The target is the multiphosphoryl transfer protein from Endozoicomonas, possibly a single domain of it, with this sequence: MLKLEKRQIFLQQEAESKQEALQLAGKKMLETGLVSADYLPGIHARESLASTFLDNGIAIPHGMPELRRAIKKTGVVVVQFPEGVEWGVNQLVFLAFGIAAQCHEHLRILGGLTRVLDNRPLCHYLARTREPEIIVDALEGKPLPGLGSLGEWQKAYLNQSQRETCERGWVSRACTKSNELTREYLIHNINGLHARCGSAFIAALTHYDARVYVRNVSKNGEYVNGRSLVKLLGLELVCGETLGIRLSGLHAFDALKRLDQLFQKSFF

The binder is a nanobody, a single antibody domain of 113 residues, which starts as: QVQLVESGGGLVQPGRSLRLSCAASGYDISYAQMAWYRQAPGKQRELVASILDFGITRYADSVKGRFTISRDNGKNTVYLQMNSLKPEDTAVYYCNVRFQDYWGQGTQVTVSS

The predicted pose of the binder on its target:
């Protein structure tokens, strides 16, 4: 049974890209004696086959199966990126779990990750903690400060009206910084973004606590208030033009998902 | 060219079982996070179960203990064993490579007396 220790946890790291984050995770696995240098290219190769992004800001970088001989001992490193690392389209990673494991030795790590992964408030908390002990305790299923179970963490999170959502790993900066979620939508409607479409856009956002700004990307326009029907229609978006959207605030991710549904239904 | 083909759906009575299969071609599922989604009439498509290359599995609360996701990488196929079926499980079930736009055509499951 694998035990995670504080020296395997690297908080407050930065990476400008997924490739930098993978390289950093590999270097930490090498530095802590889990792997030889021959394992590191295998991490990049494995990620290129299919992303190791799981959900809720978490990825599990690991190497190709053929490179198991480069694993010196079973272990995990945890690399925290409080600012998030773009892992894919609208996918931010705040915790990268670099895994070196033989097949028969990985079961405890998987169980620990499953507990954390299914608890979105806990994922959000771990993404920002400055105390490595909290990450260790969460993965080992130990009681956390003031709460005795993962269910109690969920209840505490849901009762706080000011807490940010941490869905699918791309919301961290909405909690404390001016960073924004962005999306571009191609307008397929032959009549463009007309009043009925604009009203549906506004209505879809009504229940979400998010700041919304929009622009006509094709006309290189400036951002305007996306909750104003007058401003939205003033963009004069026509069929074939691109709507740019910026969202921030507590429900920015949920609002973005709602908008994705509207645009995928060919409403626009 | 990626293709996902679901099979194994049908009409069954409550309490019975079905096993869905999703055969993939043009895409090696060995390293992917594979998933089953379902969509009931008038409802949003929802995640039912997912499985990763480490064998991490996740289930919707409504199906925990009744459904089991599995895969056979040698056959490039994902399965969903559905036990103790309820009328609420009636839906079109879709196979998907998570976080990618690769979807099957769906297979209908109807649970009715």

Numbering runs sequentially along each chain. The nanobody meets the target on a surface built from helices, strands and the loops between them. Three features matter. A basic residue, R46, sits on a helix. Two acidic residues, D55 and D118, lie elsewhere on the surface. Between and around them are greasy side chains, including L49, F53, L54, I60, I99, L110 and L117.

The starting binder answers each feature. In CDR1, Y31 lies against R46, L49 and P65, and its backbone hydrogen-bonds to R46. In CDR2, L52 and F54 cover hydrophobic surface, D53 forms a salt bridge with R46 and a hydrogen bond to H62, and R58 pairs with D55 and D118. In CDR3, R98 also pairs with D55, while F99 rests against F53, L54 and D55.

Everything here, structures and outcomes alike, is computed; no assay stands behind it, and whether any of these designs really binds is unknown.

## Trial 1: Q33→D

Q33, in CDR1, makes only slight contact with the target's F53 and L54. The mutation replaces its neutral amide with a negatively charged carboxylate.

The Q33→D variant's binding to the target is predicted to fall far below that of the parent sequence, which stays in place. The model no longer settles on a reliable arrangement of the two chains, so there are no new contacts to interpret. A likely reason is the charge itself, since hydrophobic F53 and L54 offer it no partner.

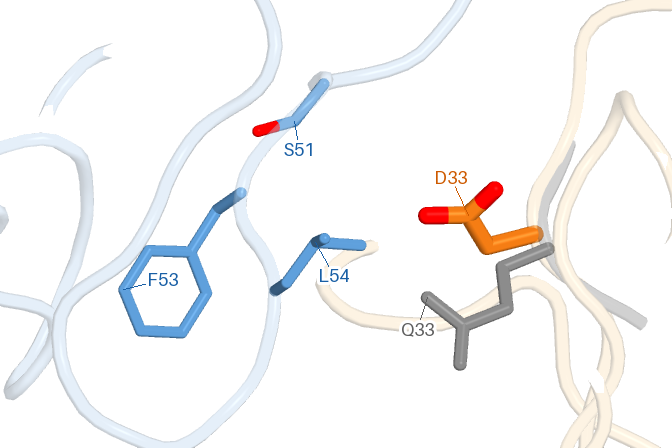
Q33→D in close-up, with the old side chain gray, the new one orange, and target residues S51, F53 and L54 blue. In every panel, a dashed line is a polar contact in that particular model; the text goes by what most predictions agree on, which may be fewer bonds.

## Trial 2: Y31→H

Y31, in CDR1, touches the target's R46, L49 and P65, and its backbone hydrogen-bonds to R46. Histidine keeps a ring but makes it smaller and more polar.

Carrying Y31→H, the binder forms a predicted interaction with the target that is weaker than that of the parent sequence, and the mutation is not kept. The listed contacts do not explain this: H31 retains all of them and adds a side-chain hydrogen bond to R46, while the backbone of the binder's F54 gains one to H106. The pose shifts, however, and the smaller, more polar ring may cover L49 and P65 less well.

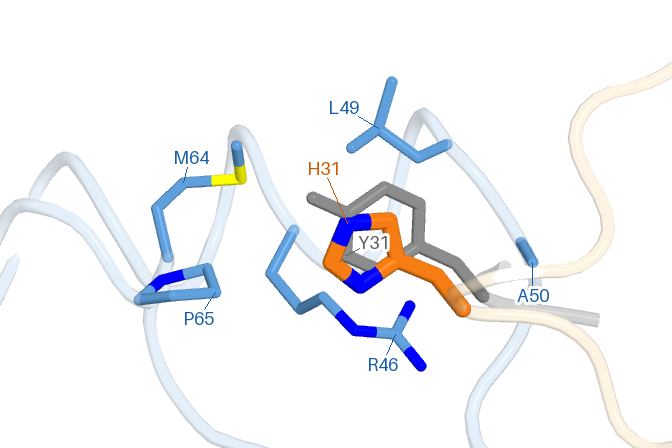
Y31→H in close-up, with target residues R46, L49, M64 and P65 among those drawn.

## Trial 3: Q33→N

The same CDR1 position is changed again, from the same parent sequence. Asparagine keeps the amide of Q33 on a shorter side chain, facing the target's F53 and L54.

Relative to the parent sequence, Q33→N makes the predicted interaction with the target neither clearly stronger nor clearly weaker, so the parent sequence is retained. N33 has the same light contact with F53 and L54. The pose shifts, and the binder's K64 gains a salt bridge with D118. Keeping the side chain neutral probably matters more here than its exact length.

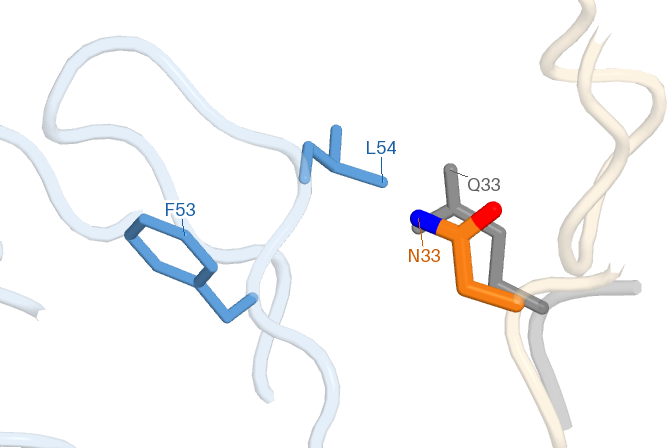
Q33→N in close-up, with target residues F53 and L54 drawn.

## Trial 4: F99→W

F99, in CDR3, lies against the target's F53, L54 and D55. Tryptophan is a larger aromatic residue, and its ring carries an N–H group that phenylalanine lacks.

The predicted outcome of F99→W for engagement of the target is an improvement, and the mutation is carried forward. W99 keeps all three neighbors, and its side chain adds a hydrogen bond to the backbone of F53. The likely benefit is this combination of aromatic surface and one polar group, although the pose also shifts.

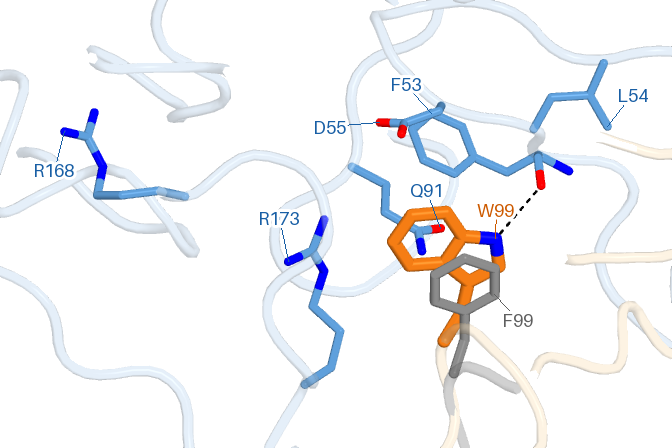
F99→W in close-up, with target residues F53, L54, D55 and Q91 among those drawn.

## Trial 5: Y31→W

With W99 now in the parent sequence, attention returns to Y31, still set against the target's R46, L49 and P65. Tryptophan enlarges the ring and removes the hydroxyl.

The Y31→W variant's binding to the target is predicted to underperform that of the parent sequence, so Y31 stays. W31 preserves the earlier contacts, including the backbone hydrogen bond to R46, and reaches M64 as well. Elsewhere, the binder's F54 loses its contact with I99. That loss may contribute, but the contacts do not settle the matter.

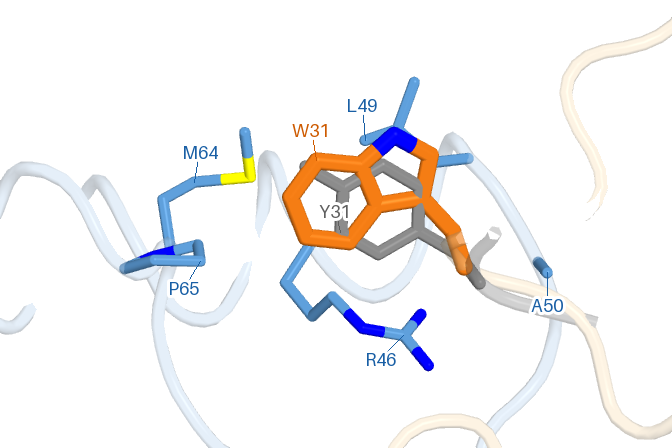
Y31→W in close-up, with target residues R46, L49, M64 and P65 among those drawn.

## Trial 6: W99→I

The mutation replaces the CDR3 tryptophan, which touches the target's F53, L54 and D55 and hydrogen-bonds to the backbone of F53. Isoleucine is hydrophobic but smaller, and it is not aromatic.

Carrying W99→I, the binder forms a predicted interaction with the target that is far weaker than that of the parent sequence, and W99 is retained. No dependable pose emerges, so the replacement's contacts cannot be read. Isoleucine probably fails to replace either the broad ring or its hydrogen bond.

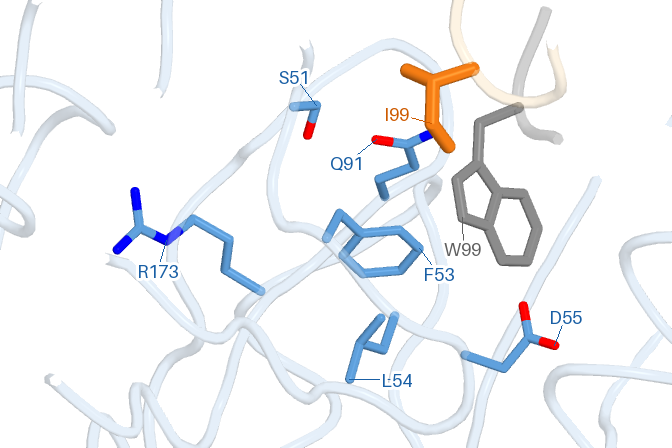
W99→I in close-up, with target residues F53, L54, D55 and Q91 among those drawn.

## Trial 7: L52→P

L52, in CDR2, touches the target's L54 and I60. Proline is a more compact hydrophobic residue.

Relative to the parent sequence, L52→P makes the predicted interaction with the target stronger, and P52 joins W99 in the new parent sequence. P52 itself touches less, keeping L54 but losing I60. The changes around it are more suggestive: the side chain of Q33 now hydrogen-bonds to the backbone of L54, I56 reaches L113, and W99 moves its hydrogen bond from the backbone of F53 to that of L54. The gain therefore probably comes from these neighbors rather than from proline's own contact.

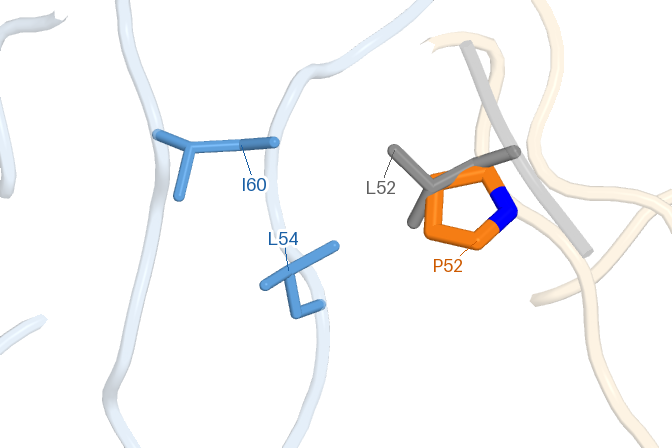
L52→P in close-up, with target residues L54 and I60 drawn.

## Trial 8: F54→Y

F54, in CDR2, nestles against the target's H62, I99 and A101. Tyrosine has nearly the same shape, with one added hydroxyl.

The predicted outcome of F54→Y for engagement of the target is a large loss, and F54 stays. The model finds no pose it can trust. The likeliest culprit is the hydroxyl, which brings polarity to a spot lined partly by hydrophobic I99 and A101.

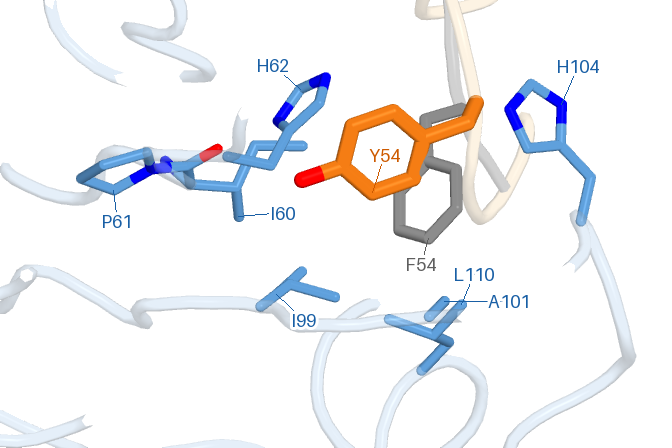
F54→Y in close-up, the variant laid onto the earlier design's pose, with target residues I60, H62, I99 and L110 among those drawn.

## Trial 9: Y31→W/P52→F

Two mutations arrive together. Y31 touches the target's R46, L49 and P65, and P52 touches L54. Both positions receive larger aromatic residues.

The Y31→W/P52→F variant's binding to the target is predicted to outperform that of the parent sequence, and both mutations are carried forward. W31 adds M64 to its contacts, and F52 touches T52, L54 and I60. D53 also settles against H62 and F54 against I60, while I56 loses L113. Wider hydrophobic coverage is a reasonable explanation, but the pair cannot be divided: Y31→W was tested alone only beside L52, where it was predicted to be worse.

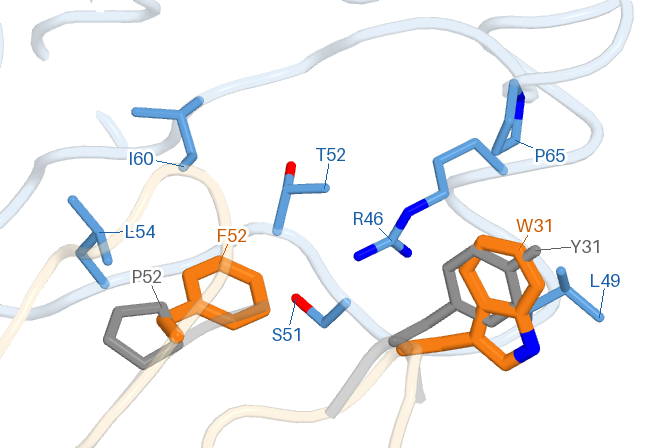
Y31→W/P52→F in close-up, the old binder laid onto the new pose, with target residues R46, L49, L54 and I60 among those drawn.

## Trial 10: I56→T/T57→I

This pair changes neighboring CDR2 residues. I56 touches the target's L54, and T57 only grazes T114. The mutations make position 56 more polar and position 57 more hydrophobic.

Carrying I56→T/T57→I, the binder forms a predicted interaction with the target that is far weaker than that of the parent sequence, so neither mutation is kept. Both replacements preserve their predecessors' contacts, but the pose shifts and K64 loses its salt bridge with D118. That lost charge pairing may contribute; the trial cannot say which mutation is responsible.

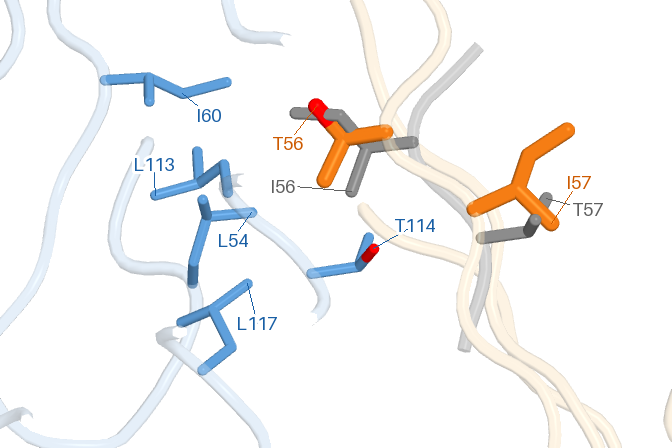
I56→T/T57→I in close-up, with target residues L54, I60, T114 and L117 among those drawn.

## Trial 11: D53→F

The binder's D53, in CDR2, forms a salt bridge with the target's R46 and both touches and hydrogen-bonds to H62. Phenylalanine removes the charge and adds an aromatic ring.

Relative to the parent sequence, D53→F makes the predicted interaction with the target much weaker, and D53 stays. The new ring touches R46, I60 and H62, but the pose shifts. F52 leaves T52 and I60 for L117, I56 reaches T114, and Q33 loses its hydrogen bond to the backbone of the target's F53. Hydrophobic contact probably does not repay the loss of a negative charge opposite R46.

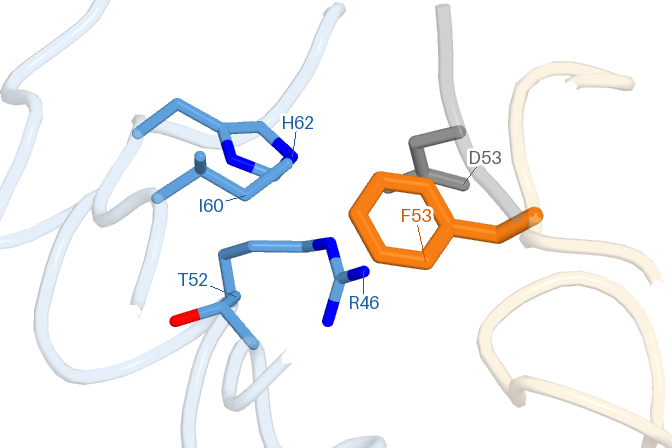
D53→F in close-up, with target residues R46, T52, I60 and H62 drawn.

## Trial 12: I56→Y

I56, in CDR2, touches the target's L54. Tyrosine is much larger and brings a hydroxyl.

The predicted outcome of I56→Y for engagement of the target is a loss, and I56 is retained. This happens even though Y56 touches L54, L110, T114 and L117 and hydrogen-bonds to T114. The contacts do not explain the result; the extra bulk may carry a cost that they do not show.

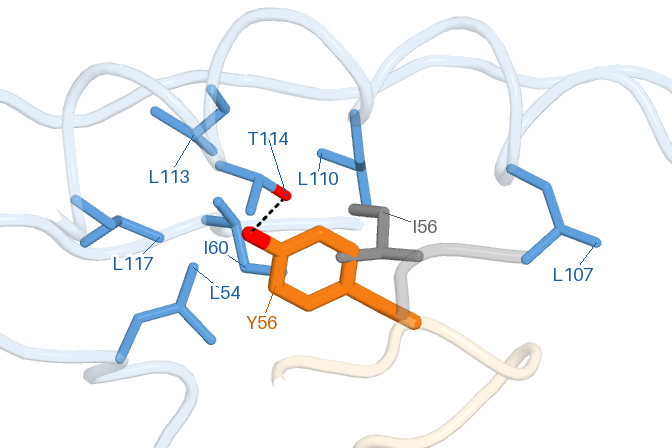
I56→Y in close-up, with target residues L54, L110, T114 and L117 among those drawn.

## Trial 13: D53→W

The binder's D53 is changed again, with its salt bridge to the target's R46 and its hydrogen bond to H62 at stake. Tryptophan offers a still larger aromatic surface, without the charge.

The D53→W variant's binding to the target is predicted to underperform that of the parent sequence, and D53 remains. W53 spreads over T52, L54, I60 and H62. The pose shifts: F52, F54 and I56 all gain contact with T114, while F52 loses T52 and I60, and Q33 loses its hydrogen bond to the backbone of the target's F53. Again, the added surface probably fails to compensate for the missing charge.

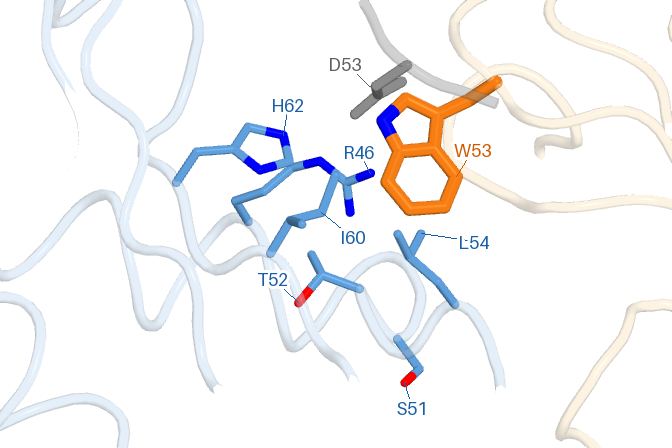
D53→W in close-up, with target residues R46, L54, I60 and H62 among those drawn.

## Trial 14: T57→V

T57, in CDR2, has only marginal contact with the target's T114. Valine has a similar size but no hydroxyl.

Carrying T57→V, the binder forms a predicted interaction with the target that roughly matches that of the parent sequence, which is kept. V57 makes the same marginal contact, and D53 no longer touches H62. A side chain so lightly engaged probably has little influence when its size hardly changes.

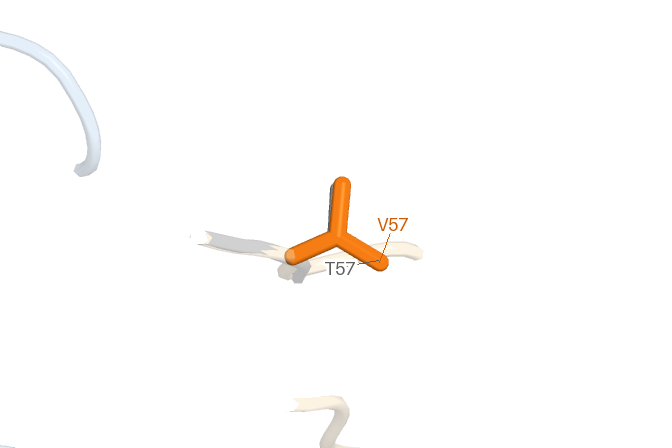
T57→V in close-up, with no target residue close enough to be drawn.

## Trial 15: W99→L

W99, in CDR3, now touches the target's F53, L54 and D55, and its side chain hydrogen-bonds to the backbone of L54. Leucine is hydrophobic but smaller and not aromatic.

Relative to the parent sequence, W99→L makes the predicted interaction with the target weaker, and W99 stays. L99 touches F53 and Q91 but no longer L54 or D55. Q33 also loses its hydrogen bond to the backbone of L54, and I56 its contact with that residue. The smaller side chain probably cannot cover the surface that the indole does.

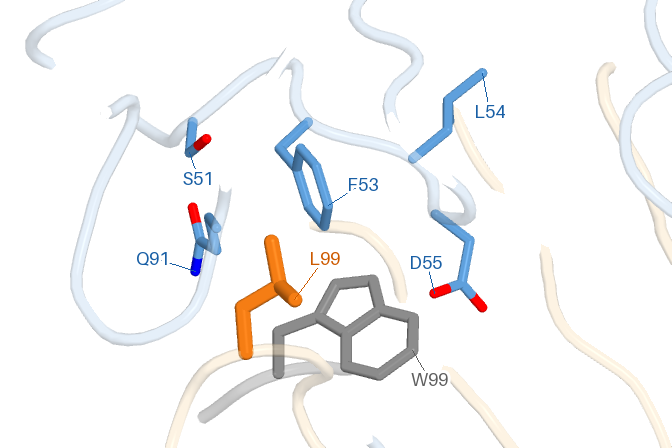
W99→L in close-up, with target residues F53, L54, D55 and Q91 among those drawn.

## Trial 16: A32→L

A32, in CDR1, sits at the margin, just reaching the target's A50. Leucine extends the hydrophobic side chain.

The predicted outcome of A32→L for engagement of the target is essentially no change, and the parent sequence is retained. L32 gains no new partner, though the side chain of Y27 picks up a hydrogen bond to the backbone of L49. Greater size probably matters little where it finds no further surface to cover.

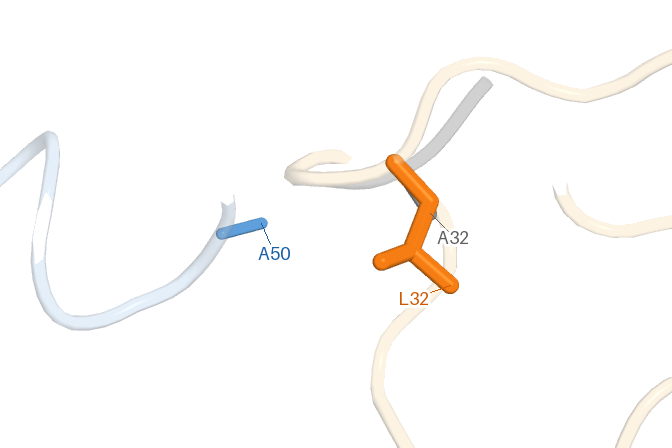
A32→L in close-up, with target residue A50 drawn.

## Trial 17: W31→R

W31, in CDR1, touches the target's R46, L49, M64 and P65, and its backbone hydrogen-bonds to R46. Arginine exchanges the aromatic ring for a flexible, positively charged chain.

The W31→R variant's binding to the target is predicted to underperform that of the parent sequence, so W31 stays. R31 keeps the backbone hydrogen bond but loses L49 and M64, and W99 gains a hydrogen bond to the backbone of F53. The likely problem is that R31 places a positive charge close to R46, which is also positive.

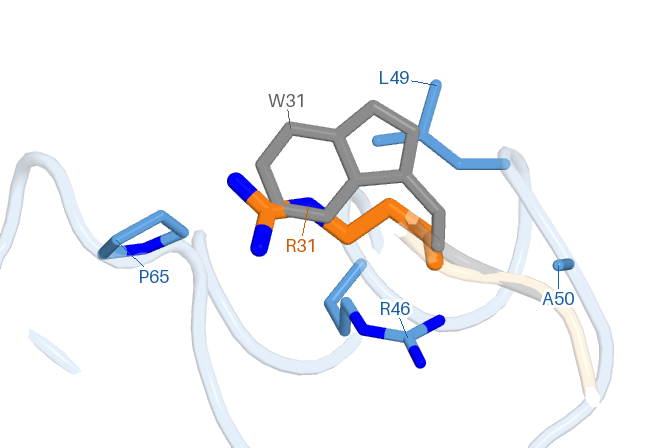
W31→R in close-up, the old binder laid onto the new pose, with target residues R46, L49 and P65 among those drawn.

## The best design

The overall best is the parent sequence produced by trial 9. It differs from the start by Y31→W, L52→F and F99→W, and is predicted to bind far better than the starting binder: QVQLVESGGGLVQPGRSLRLSCAASGYDISWAQMAWYRQAPGKQRELVASIFDFGITRYADSVKGRFTISRDNGKNTVYLQMNSLKPEDTAVYYCNVRWQDYWGQGTQVTVSS

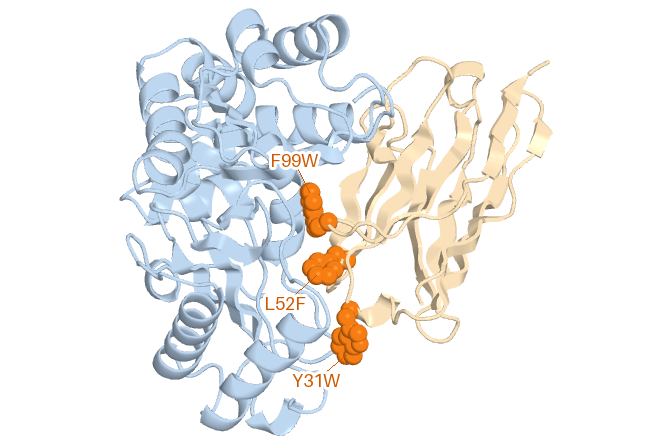
The whole final complex, with the target pale blue, the binder pale orange, and the side chains that differ from the start shown as orange spheres.

## What this target wants from a binder

The predictions favor a binder that combines aromatic coverage with well-placed charge. At position 99, they favor tryptophan, which lies against F53, L54 and D55. Phenylalanine is predicted to be weaker, and isoleucine and leucine fall short of tryptophan. At position 54, phenylalanine is favored beside I60, H62, I99 and L110, and even one added hydroxyl is predicted to be costly.

Position 53 needs its aspartate, which pairs with R46 and hydrogen-bonds to H62; neither large aromatic replacement makes up for it. Position 33 favors a neutral amide, with glutamine and asparagine about equal and aspartate much worse.

Positions 31 and 52 call for more caution. Tryptophan and phenylalanine succeed there as a pair, but tryptophan at 31 was predicted to be worse beside L52, and phenylalanine at 52 was never tested alone. Histidine and arginine at 31 were each predicted to be worse than the aromatic residue they replaced.

At position 56, isoleucine remains the best choice tried: tyrosine is predicted to be worse, while threonine was tested only alongside a change at 57. Positions 32 and 57 tolerate the single hydrophobic replacements tried, with little effect. R58 and R98, which face the acidic D55, and K64, which pairs with D118, were never varied, so their importance is inferred from their contacts alone.

What to avoid, on these predictions, is a negative charge at 33, a positive charge at 31, a hydroxyl on the ring at 54, and the exchange of D53 for hydrophobic bulk. More contacts do not guarantee a better prediction, as I56→Y shows.